The target is a bacterial acyltransferase.

Target sequence: MRQIGALMVHVAACVLPWGLRRRVLCWCFGYEIHPTARIGLALVYPQRLVMGPHSRIGHGTVCRGITLLELRERATIGTGNWIGGHPENGGGGYFEGETGRKSALIVEEHAAVTTRHIIDCTNCVRVGRFSTLAGFNSQLLTHSIDLLEGRQTSGPITIGAYCFVGTGVVILKGSELPDFCVLGARALLQSRLETTHTLYGGVPAKALKALPPDAAYFTRTTGVVK

Starting minibinder sequence: RDITEEDRELAEFLFRALVALVKLMYGLSGDDLEFIEFRGNLARARFRDSDGTIYVLVLVFDPDSRSFELYFFIFDPNQ

Folding the sequences together gives this model.
Amino acid sequence: MRQIGALMVHVAACVLPWGLRRRVLCWCFGYEIHPTARIGLALVYPQRLVMGPHSRIGHGTVCRGITLLELRERATIGTGNWIGGHPENGGGGYFEGETGRKSALIVEEHAAVTTRHIIDCTNCVRVGRFSTLAGFNSQLLTHSIDLLEGRQTSGPITIGAYCFVGTGVVILKGSELPDFCVLGARALLQSRLETTHTLYGGVPAKALKALPPDAAYFTRTTGVVK
Amino acid sequence: RDITEEDRELAEFLFRALVALVKLMYGLSGDDLEFIEFRGNLARARFRDSDGTIYVLVLVFDPDSRSFELYFFIFDPNQ
Repeated sequence: MRQIGALMVHVAACVLPWGLRRRVLCWCFGYEIHPTARIGLALVYPQRLVMGPHSRIGHGTVCRGITLLELRERATIGTGNWIGGHPENGGGGYFEGETGRKSALIVEEHAAVTTRHIIDCTNCVRVGRFSTLAGFNSQLLTHSIDLLEGRQTSGPITIGAYCFVGTGVVILKGSELPDFCVLGARALLQSRLETTHTLYGGVPAKALKALPPDAAYFTRTTGVVK
Repeated sequence: RDITEEDRELAEFLFRALVALVKLMYGLSGDDLEFIEFRGNLARARFRDSDGTIYVLVLVFDPDSRSFELYFFIFDPNQ
């Protein structure tokens, strides 16, 4: 019942000018939203919200059912993303024994999550600084059914710094894309990859090509790529 | 360590059965199925019901361990 009241406040606040909406969200829910941050016409109601300077969340994005959504300085989440999961104190015995589980989406400095992605943050999803989860319709899934134990299990997803993730990928629990890597469009990432400066692609993703360390994408000091 | 044709056929059969089971369990219709896709060792499907709830189903076959891992994620964007 508190969850229904909280949702009603979030919905009602959407009609307010942003400055007032931000203050309502911060006061009512204890959110930490920098005055220069912006949220579009979006329903973003994690247990905790942290938005650093100049961070943005675009229209149509929905976030619920996770412990933490954090956007660091100049991080962006774009349009129509669906972010959810099972929070750390969600009860019901789920994920018992997973003592390191953090239900979070963390978008590091200058990183971007673009459009219409589905992101399961039952365990932590981290998008490293200056990385882009590009395109649309990617699925990041952090929990699965463990048939041997008769319960759901989870594992984190880590995208390193200065990565470019192509459109329509599937990334599964426990996966890691190292710093300075590209994940090709429609790839399946299901493992912890280790070699930096590499194009990975395919189903499942495999190293396809080394990338030059001095590429402009890897050495830029701004998140925006023109 | 590419998936074999036999393992792919088994994975596809199993996945279609799992999709049918999810459809029955949640009262979904064929019109609710947005896509079903098979690529390499990946099978995936997505339903969207009349309330806007999505049902994401992903089955991955690992040919090295000869095992399946099932991902099932339900998201209602209006709750």

All structures and binding outcomes described here are computed predictions, not measurements.

The first candidate makes the change Arg44Gln on the binder's second strand. Arg44 hydrogen-bonds to the target's Gln139 and rests against its Val170, close to its Arg186. The prediction is that Arg44Gln leaves affinity for the target higher. Glutamine gives up the Val170 contact but keeps the hydrogen bond, and the gain probably comes from removing a positive charge beside Arg186. The change is carried forward.

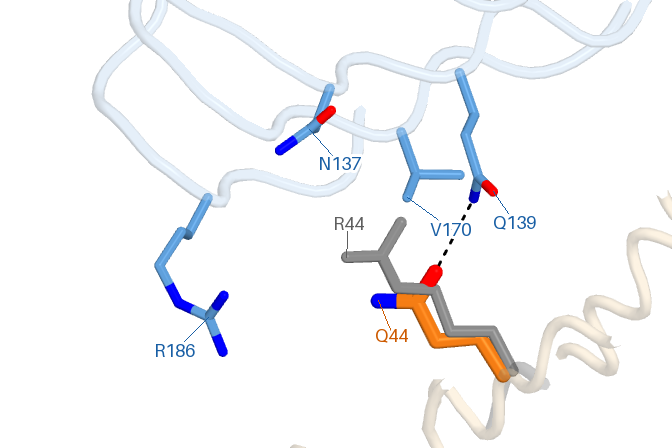
Arg44Gln with the target's Asn137, Gln139, Val170 and Arg186, showing the old side chain in gray, the new one in orange and target residues in blue. The close-ups each come from a single predicted structure, whose polar contacts are dashed; some don't hold up in repeat predictions, and the text doesn't count them.

The next candidate combines Arg46Glu on the second strand with Glu69Phe and Tyr71Glu on the fourth. Arg46 lies against the target's Ile118, while Glu69 hydrogen-bonds to the target's Ser144 and forms a salt bridge with its Lys173. Tyr71 sits among the target's Leu141, His143, Ser144, Leu172 and Lys173. Relative to the best design so far, this candidate is predicted to bind far worse, and it is dropped. It cannot be placed reliably on the target. Losing the salt bridge and putting a charge in an aromatic ring's place are both plausible causes, but neither is tested alone.

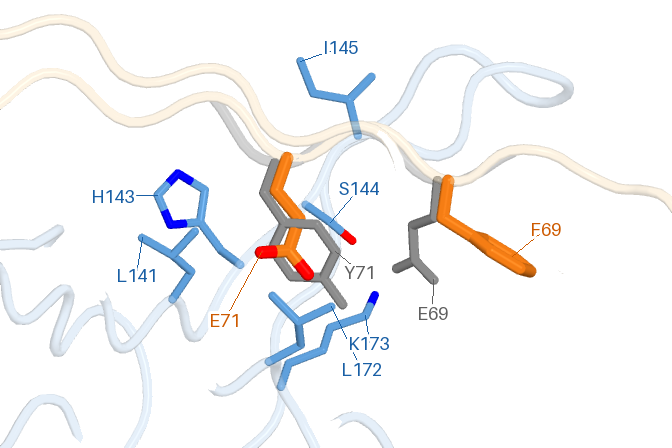
Tyr71Glu and Glu69Phe, overlaid on the earlier design's pose, with the target's Leu141, His143, Ser144, Leu172 and Lys173.

Leu70Met alters a fourth-strand residue that makes a backbone hydrogen bond with the target's Ile145 and touches its Leu147. With Leu70Met built in, the binder is expected to be an unchanged partner for the target. Methionine preserves both contacts, as might be expected of a similarly sized hydrophobic residue on the same backbone. Leu70 stays.

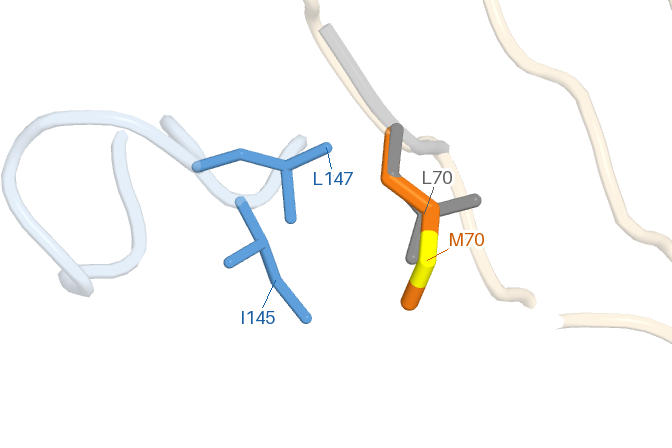
Leu70Met with the target's Ile145 and Leu147.

Phe72Ala removes a fourth-strand ring that only grazes the target's His143. The modelled interaction is undisturbed by the change. Alanine keeps the same marginal contact, which suggests that the ring contributes little to the interface. The change is not kept.

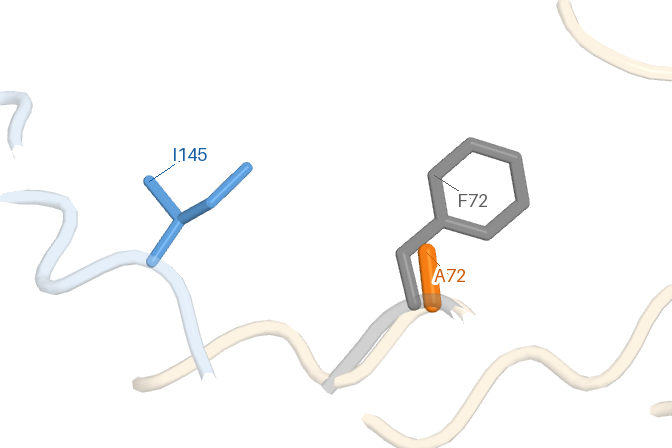
Phe72Ala with the target's Ile145.

Asp76Trp falls in the loop after the fourth strand, where Asp76 has a backbone hydrogen bond to the target's Arg64. It would seem that Asp76Trp leaves predicted affinity far lower. No dependable bound arrangement emerges, so the cause is uncertain. A backbone bond need not depend on the side chain, but a bulky indole replacing a small acid may reshape the loop or remove a helpful charge near Arg64. Asp76 is retained.

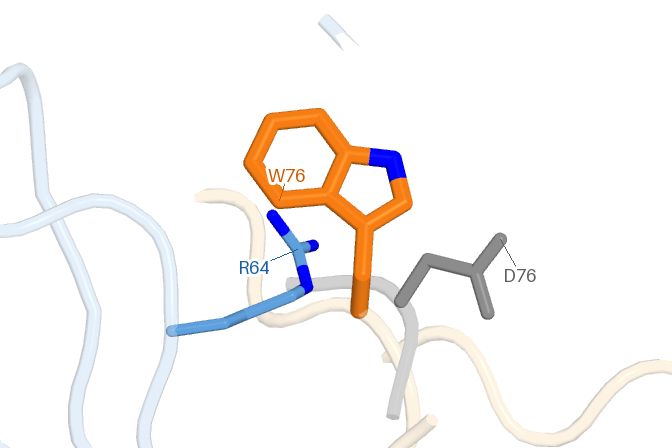
Asp76Trp, overlaid on the earlier design's pose, with the target's Arg64.

Arg39Glu, Arg48Lys and Phe75Trp come together, on the first, second and fourth strands. Arg39 hydrogen-bonds to the backbone of the target's Arg186, despite their like charges, and leans on that residue and the target's Val203. Arg48 touches the target's Trp82, and Phe75 nestles among the target's Val62, Arg64, Trp82, Ile83 and Gly84. Compared with the best design so far, the combination is computed to bind worse, and it is set aside.

Glu39 keeps only Val203 and forms no salt bridge with Arg186. Lys48 has no lasting contact, and Trp75 loses Ile83 and Gly84, perhaps because the larger ring fits less well. A salt bridge gained between the binder's Asp2 and the target's Lys206 apparently fails to compensate. The loss cannot be assigned to any one change.

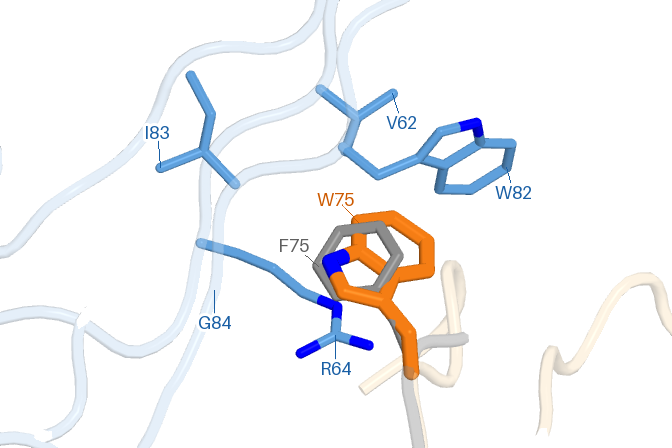
Phe75Trp with the target's Val62, Arg64, Trp82, Ile83 and Gly84.

Phe68Met replaces a fourth-strand residue that brushes the target's Leu147. If Phe68Met is introduced, the binder is predicted to be neither a tighter nor a looser partner. Met68 lies against Leu147 and makes a backbone hydrogen bond with it, but these added contacts bring no evident benefit. Phe68 stays.

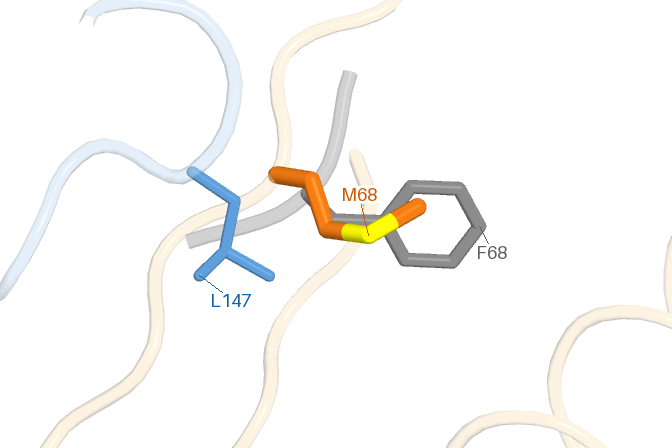
Phe68Met with the target's Leu147.

Ser29Thr sits in a binder loop, at a position with no persistent target contact. Ser29Thr leaves the computed interaction undisturbed. Threonine does not engage the target either, so its extra methyl group presumably has nothing there to act on. The change is not adopted.

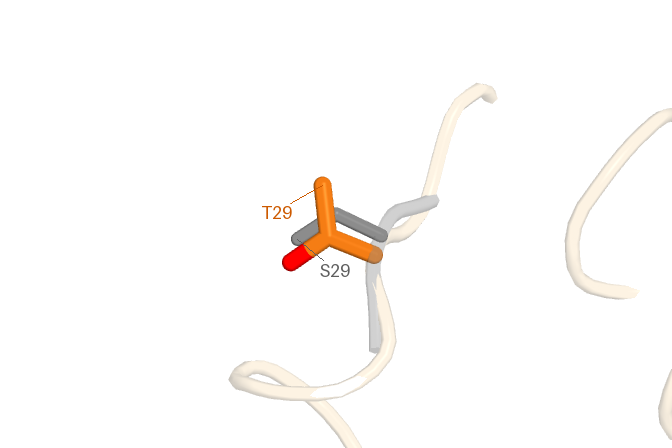
Ser29Thr, with no target residue near enough to draw.

Arg46Glu now appears alone, reversing the charge of the second-strand residue that rests on the target's Ile118. It appears to leave predicted affinity where it was, and Arg46 is kept. Glutamate only skims the target's Ile118 and Gln139, so the arginine's packing seems dispensable. This points to Glu69Phe, Tyr71Glu or both as the likely source of the large loss in the earlier combination.

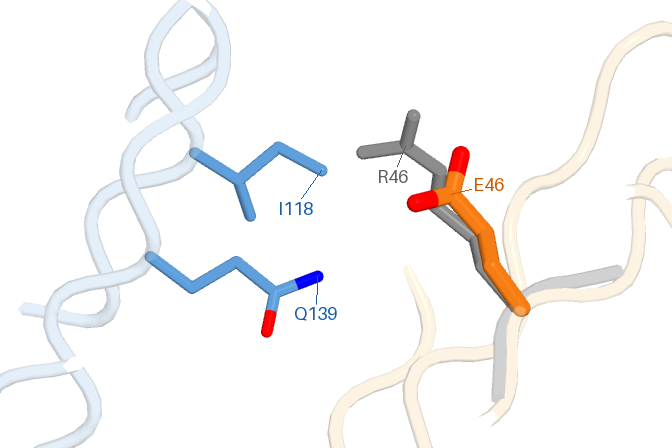
Arg46Glu with the target's Ile118 and Gln139.

Val56Asn puts an amide on the third strand, where valine makes hydrophobic contact with the target's Ile118 and Leu141. Relative to the best design so far, Val56Asn is expected to bind better. Asparagine trades that packing for a hydrogen bond to the target's Gln139, and the binder's Arg46 also eases off Ile118. Amides can both donate and accept hydrogen bonds, and giving Gln139 another such partner seems to outweigh the lost packing. Asn56 is carried forward alongside Gln44.

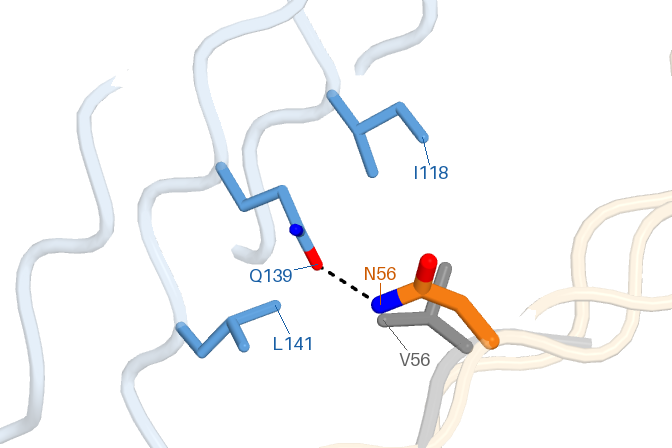
Val56Asn with the target's Ile118, Gln139 and Leu141.

Arg46Gln changes a second-strand residue that now has only glancing contact with the target's Ile118 and Gln139. If Arg46Gln is engineered in, the target is predicted to find the binder a looser partner. Glutamine retains just a faint touch on Ile118. So small a difference does not explain the result, especially as glutamate is tolerated here in the Val56 background. Arg46 stays.

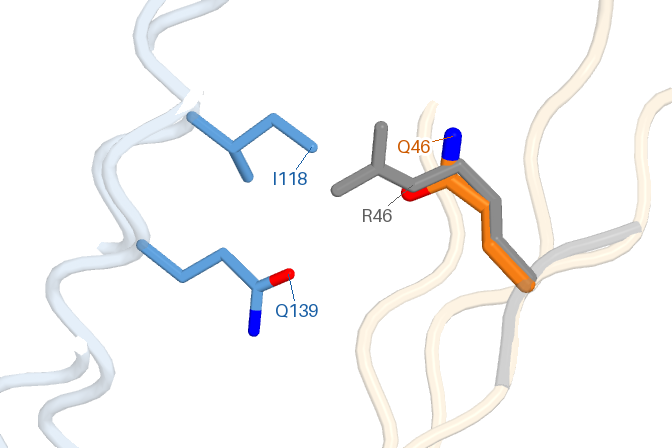
Arg46Gln with the target's Ile118 and Gln139.

Asp49Asn neutralizes a second-strand residue that has no stable contact with the target. With this change, the predicted interaction holds steady. Asn49 also stays clear of the target, and a new contact between the binder's Leu14 and the target's Leu147 makes no apparent difference. The change is not kept.

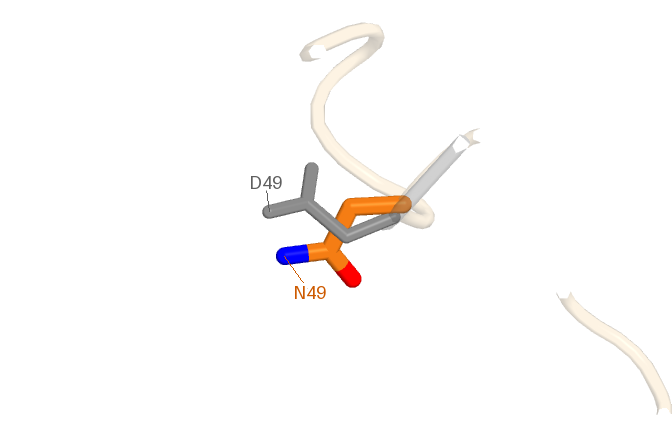
Asp49Asn, with no target residue close enough to show.

Arg48Lys is next tried alone, at a second-strand position now only just in reach of the target's Trp82. It would seem to leave modelled affinity as it was, and Arg48 remains. Lysine keeps both the charge and the light contact. Arg39Glu or Phe75Trp therefore more likely accounts for the loss in their shared candidate, although the binder has since acquired Asn56.

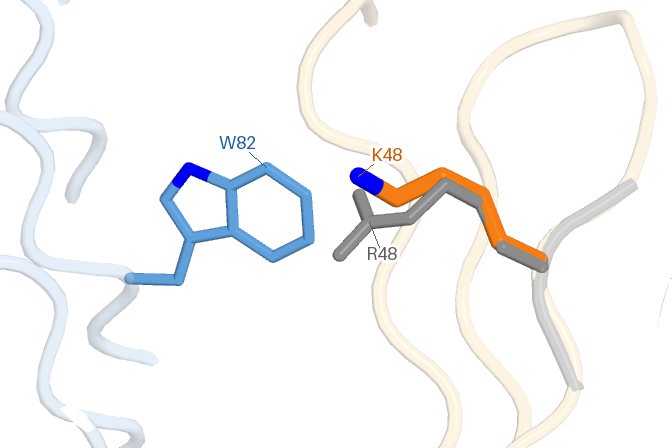
Arg48Lys with the target's Trp82.

Ile74Val shortens a fourth-strand side chain with no regular target contact. Against the best design so far, it is predicted to bind about the same. Valine makes no steady contact either. Side chains alternate sides along a strand, so this one probably points away while the binder's Phe73 and Phe75 face the target. Ile74 stays.

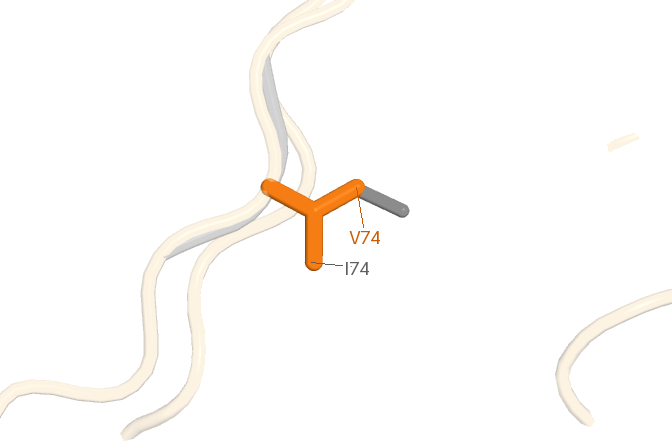
Ile74Val, with no target residue within drawing range.

Phe73Thr replaces a fourth-strand ring that covers the target's Gly84, Ile118 and Asp120. With Phe73Thr in place, the binder is expected to be a looser partner. Threonine only grazes the target's Asp120, Leu141 and His143. It is probably too short to fill the space over Gly84, where the absence of a side chain leaves room for a ring. Phe73 is retained.

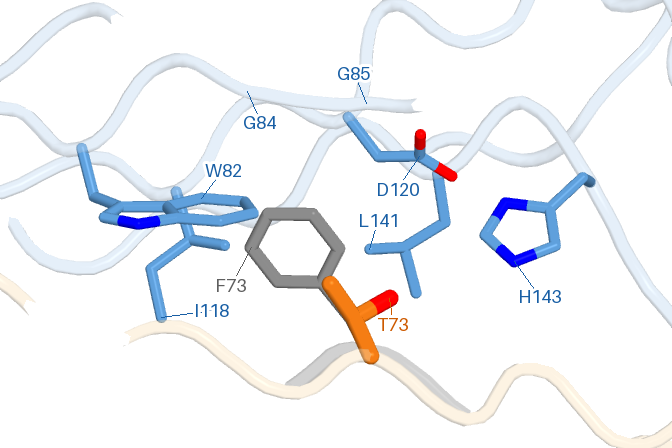
Phe73Thr with the target's Gly84, Ile118, Asp120, Leu141 and His143.

Another candidate joins Leu10Gln in the first helix, Leu42Met on the second strand and Phe68Tyr on the fourth. Leu10 has no lasting target contact, and Leu42 touches the target's Leu188. Phe68 by now rests on the target's Leu147 and shares a backbone hydrogen bond with it. Due to these changes, the predicted interaction is reinforced, and all three are carried forward.

Gln10 remains out of contact and Tyr68 keeps the phenylalanine's contacts, while Met42 spreads across the target's Val170, Leu188 and Val203. A longer, flexible side chain covering more of this hydrophobic patch is a plausible explanation, but no candidate isolates any of the three changes.

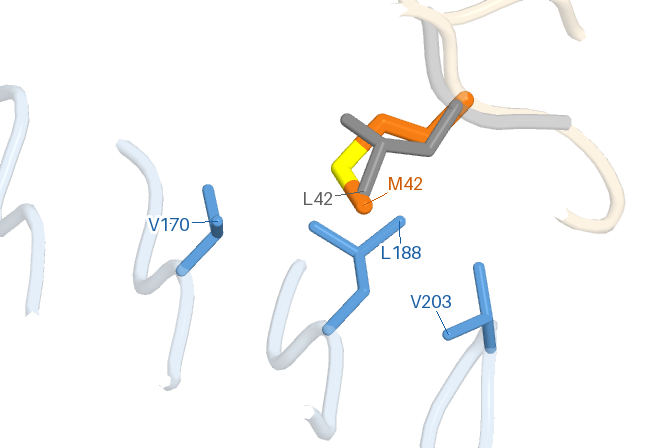
Leu42Met with the target's Val170, Leu188 and Val203.

Phe75Val shrinks the fourth-strand residue that contacts the target's Val62, Arg64, Trp82, Ile83 and Gly84. It would seem that Phe75Val leaves computed affinity lower. Valine reaches only Trp82, suggesting that this site needs the breadth of a ring. The binder's Phe73 picks up the target's Ile119 and Leu141, and the binder's Gln79 gains a backbone hydrogen bond to Arg64, but these apparently do not make up the loss. Phe75 stays.

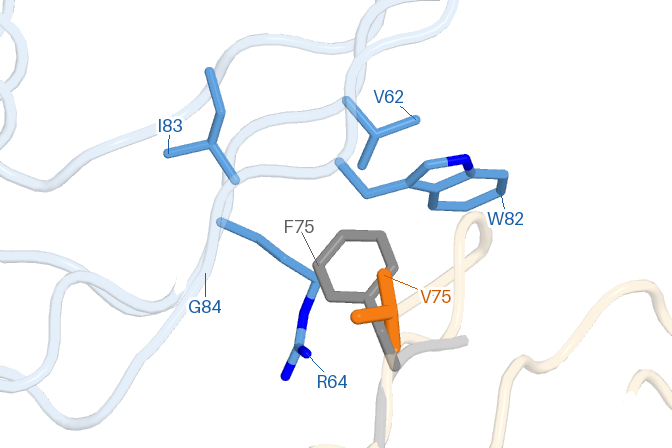
Phe75Val with the target's Val62, Arg64, Trp82, Ile83 and Gly84.

The best design overall carries Leu10Gln, Leu42Met, Arg44Gln, Val56Asn and Phe68Tyr. It is predicted to bind far better than the starting design, and its interface is modelled with confidence.

Final sequence: RDITEEDREQAEFLFRALVALVKLMYGLSGDDLEFIEFRGNMAQARFRDSDGTIYNLVLVFDPDSRSYELYFFIFDPNQ

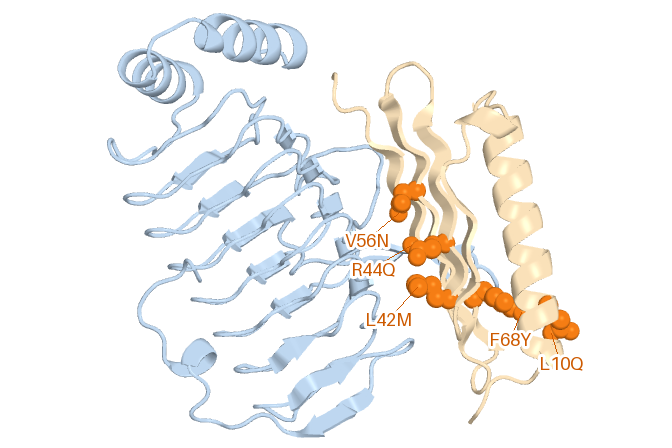
The whole final complex, with the target in pale blue, the binder in pale orange and side chains that differ from the start as orange spheres.

The predictions favor a binder whose fourth strand pairs, through positions 68 and 70, with the backbone of the target's Leu147 and Ile145, and lays aromatic rings across the adjoining surface. Phenylalanine suits binder positions 73 and 75, over the target's Ile118, Gly84 and Trp82. Smaller residues fare worse at both, as does a combination with tryptophan at 75. The binder's Tyr71, by the target's Leu141 and Leu172, and Glu69, paired with the target's Lys173, appear worth preserving, though they are only changed together.

Around the target's Gln139, the predictions favor neutral amides at binder positions 44 and 56. Methionine at 42 appears to suit the target's Val170, Leu188 and Val203, although its separate contribution is unknown. The binder's Glu37 and Arg39 engage the target's Arg186, so a nearby like charge is not reason enough to replace a residue. The predictions argue against arginine at binder position 44, glutamine at 46 and especially tryptophan at 76, while single changes at 29, 48, 49, 72 and 74, which have little or no target contact, make little difference.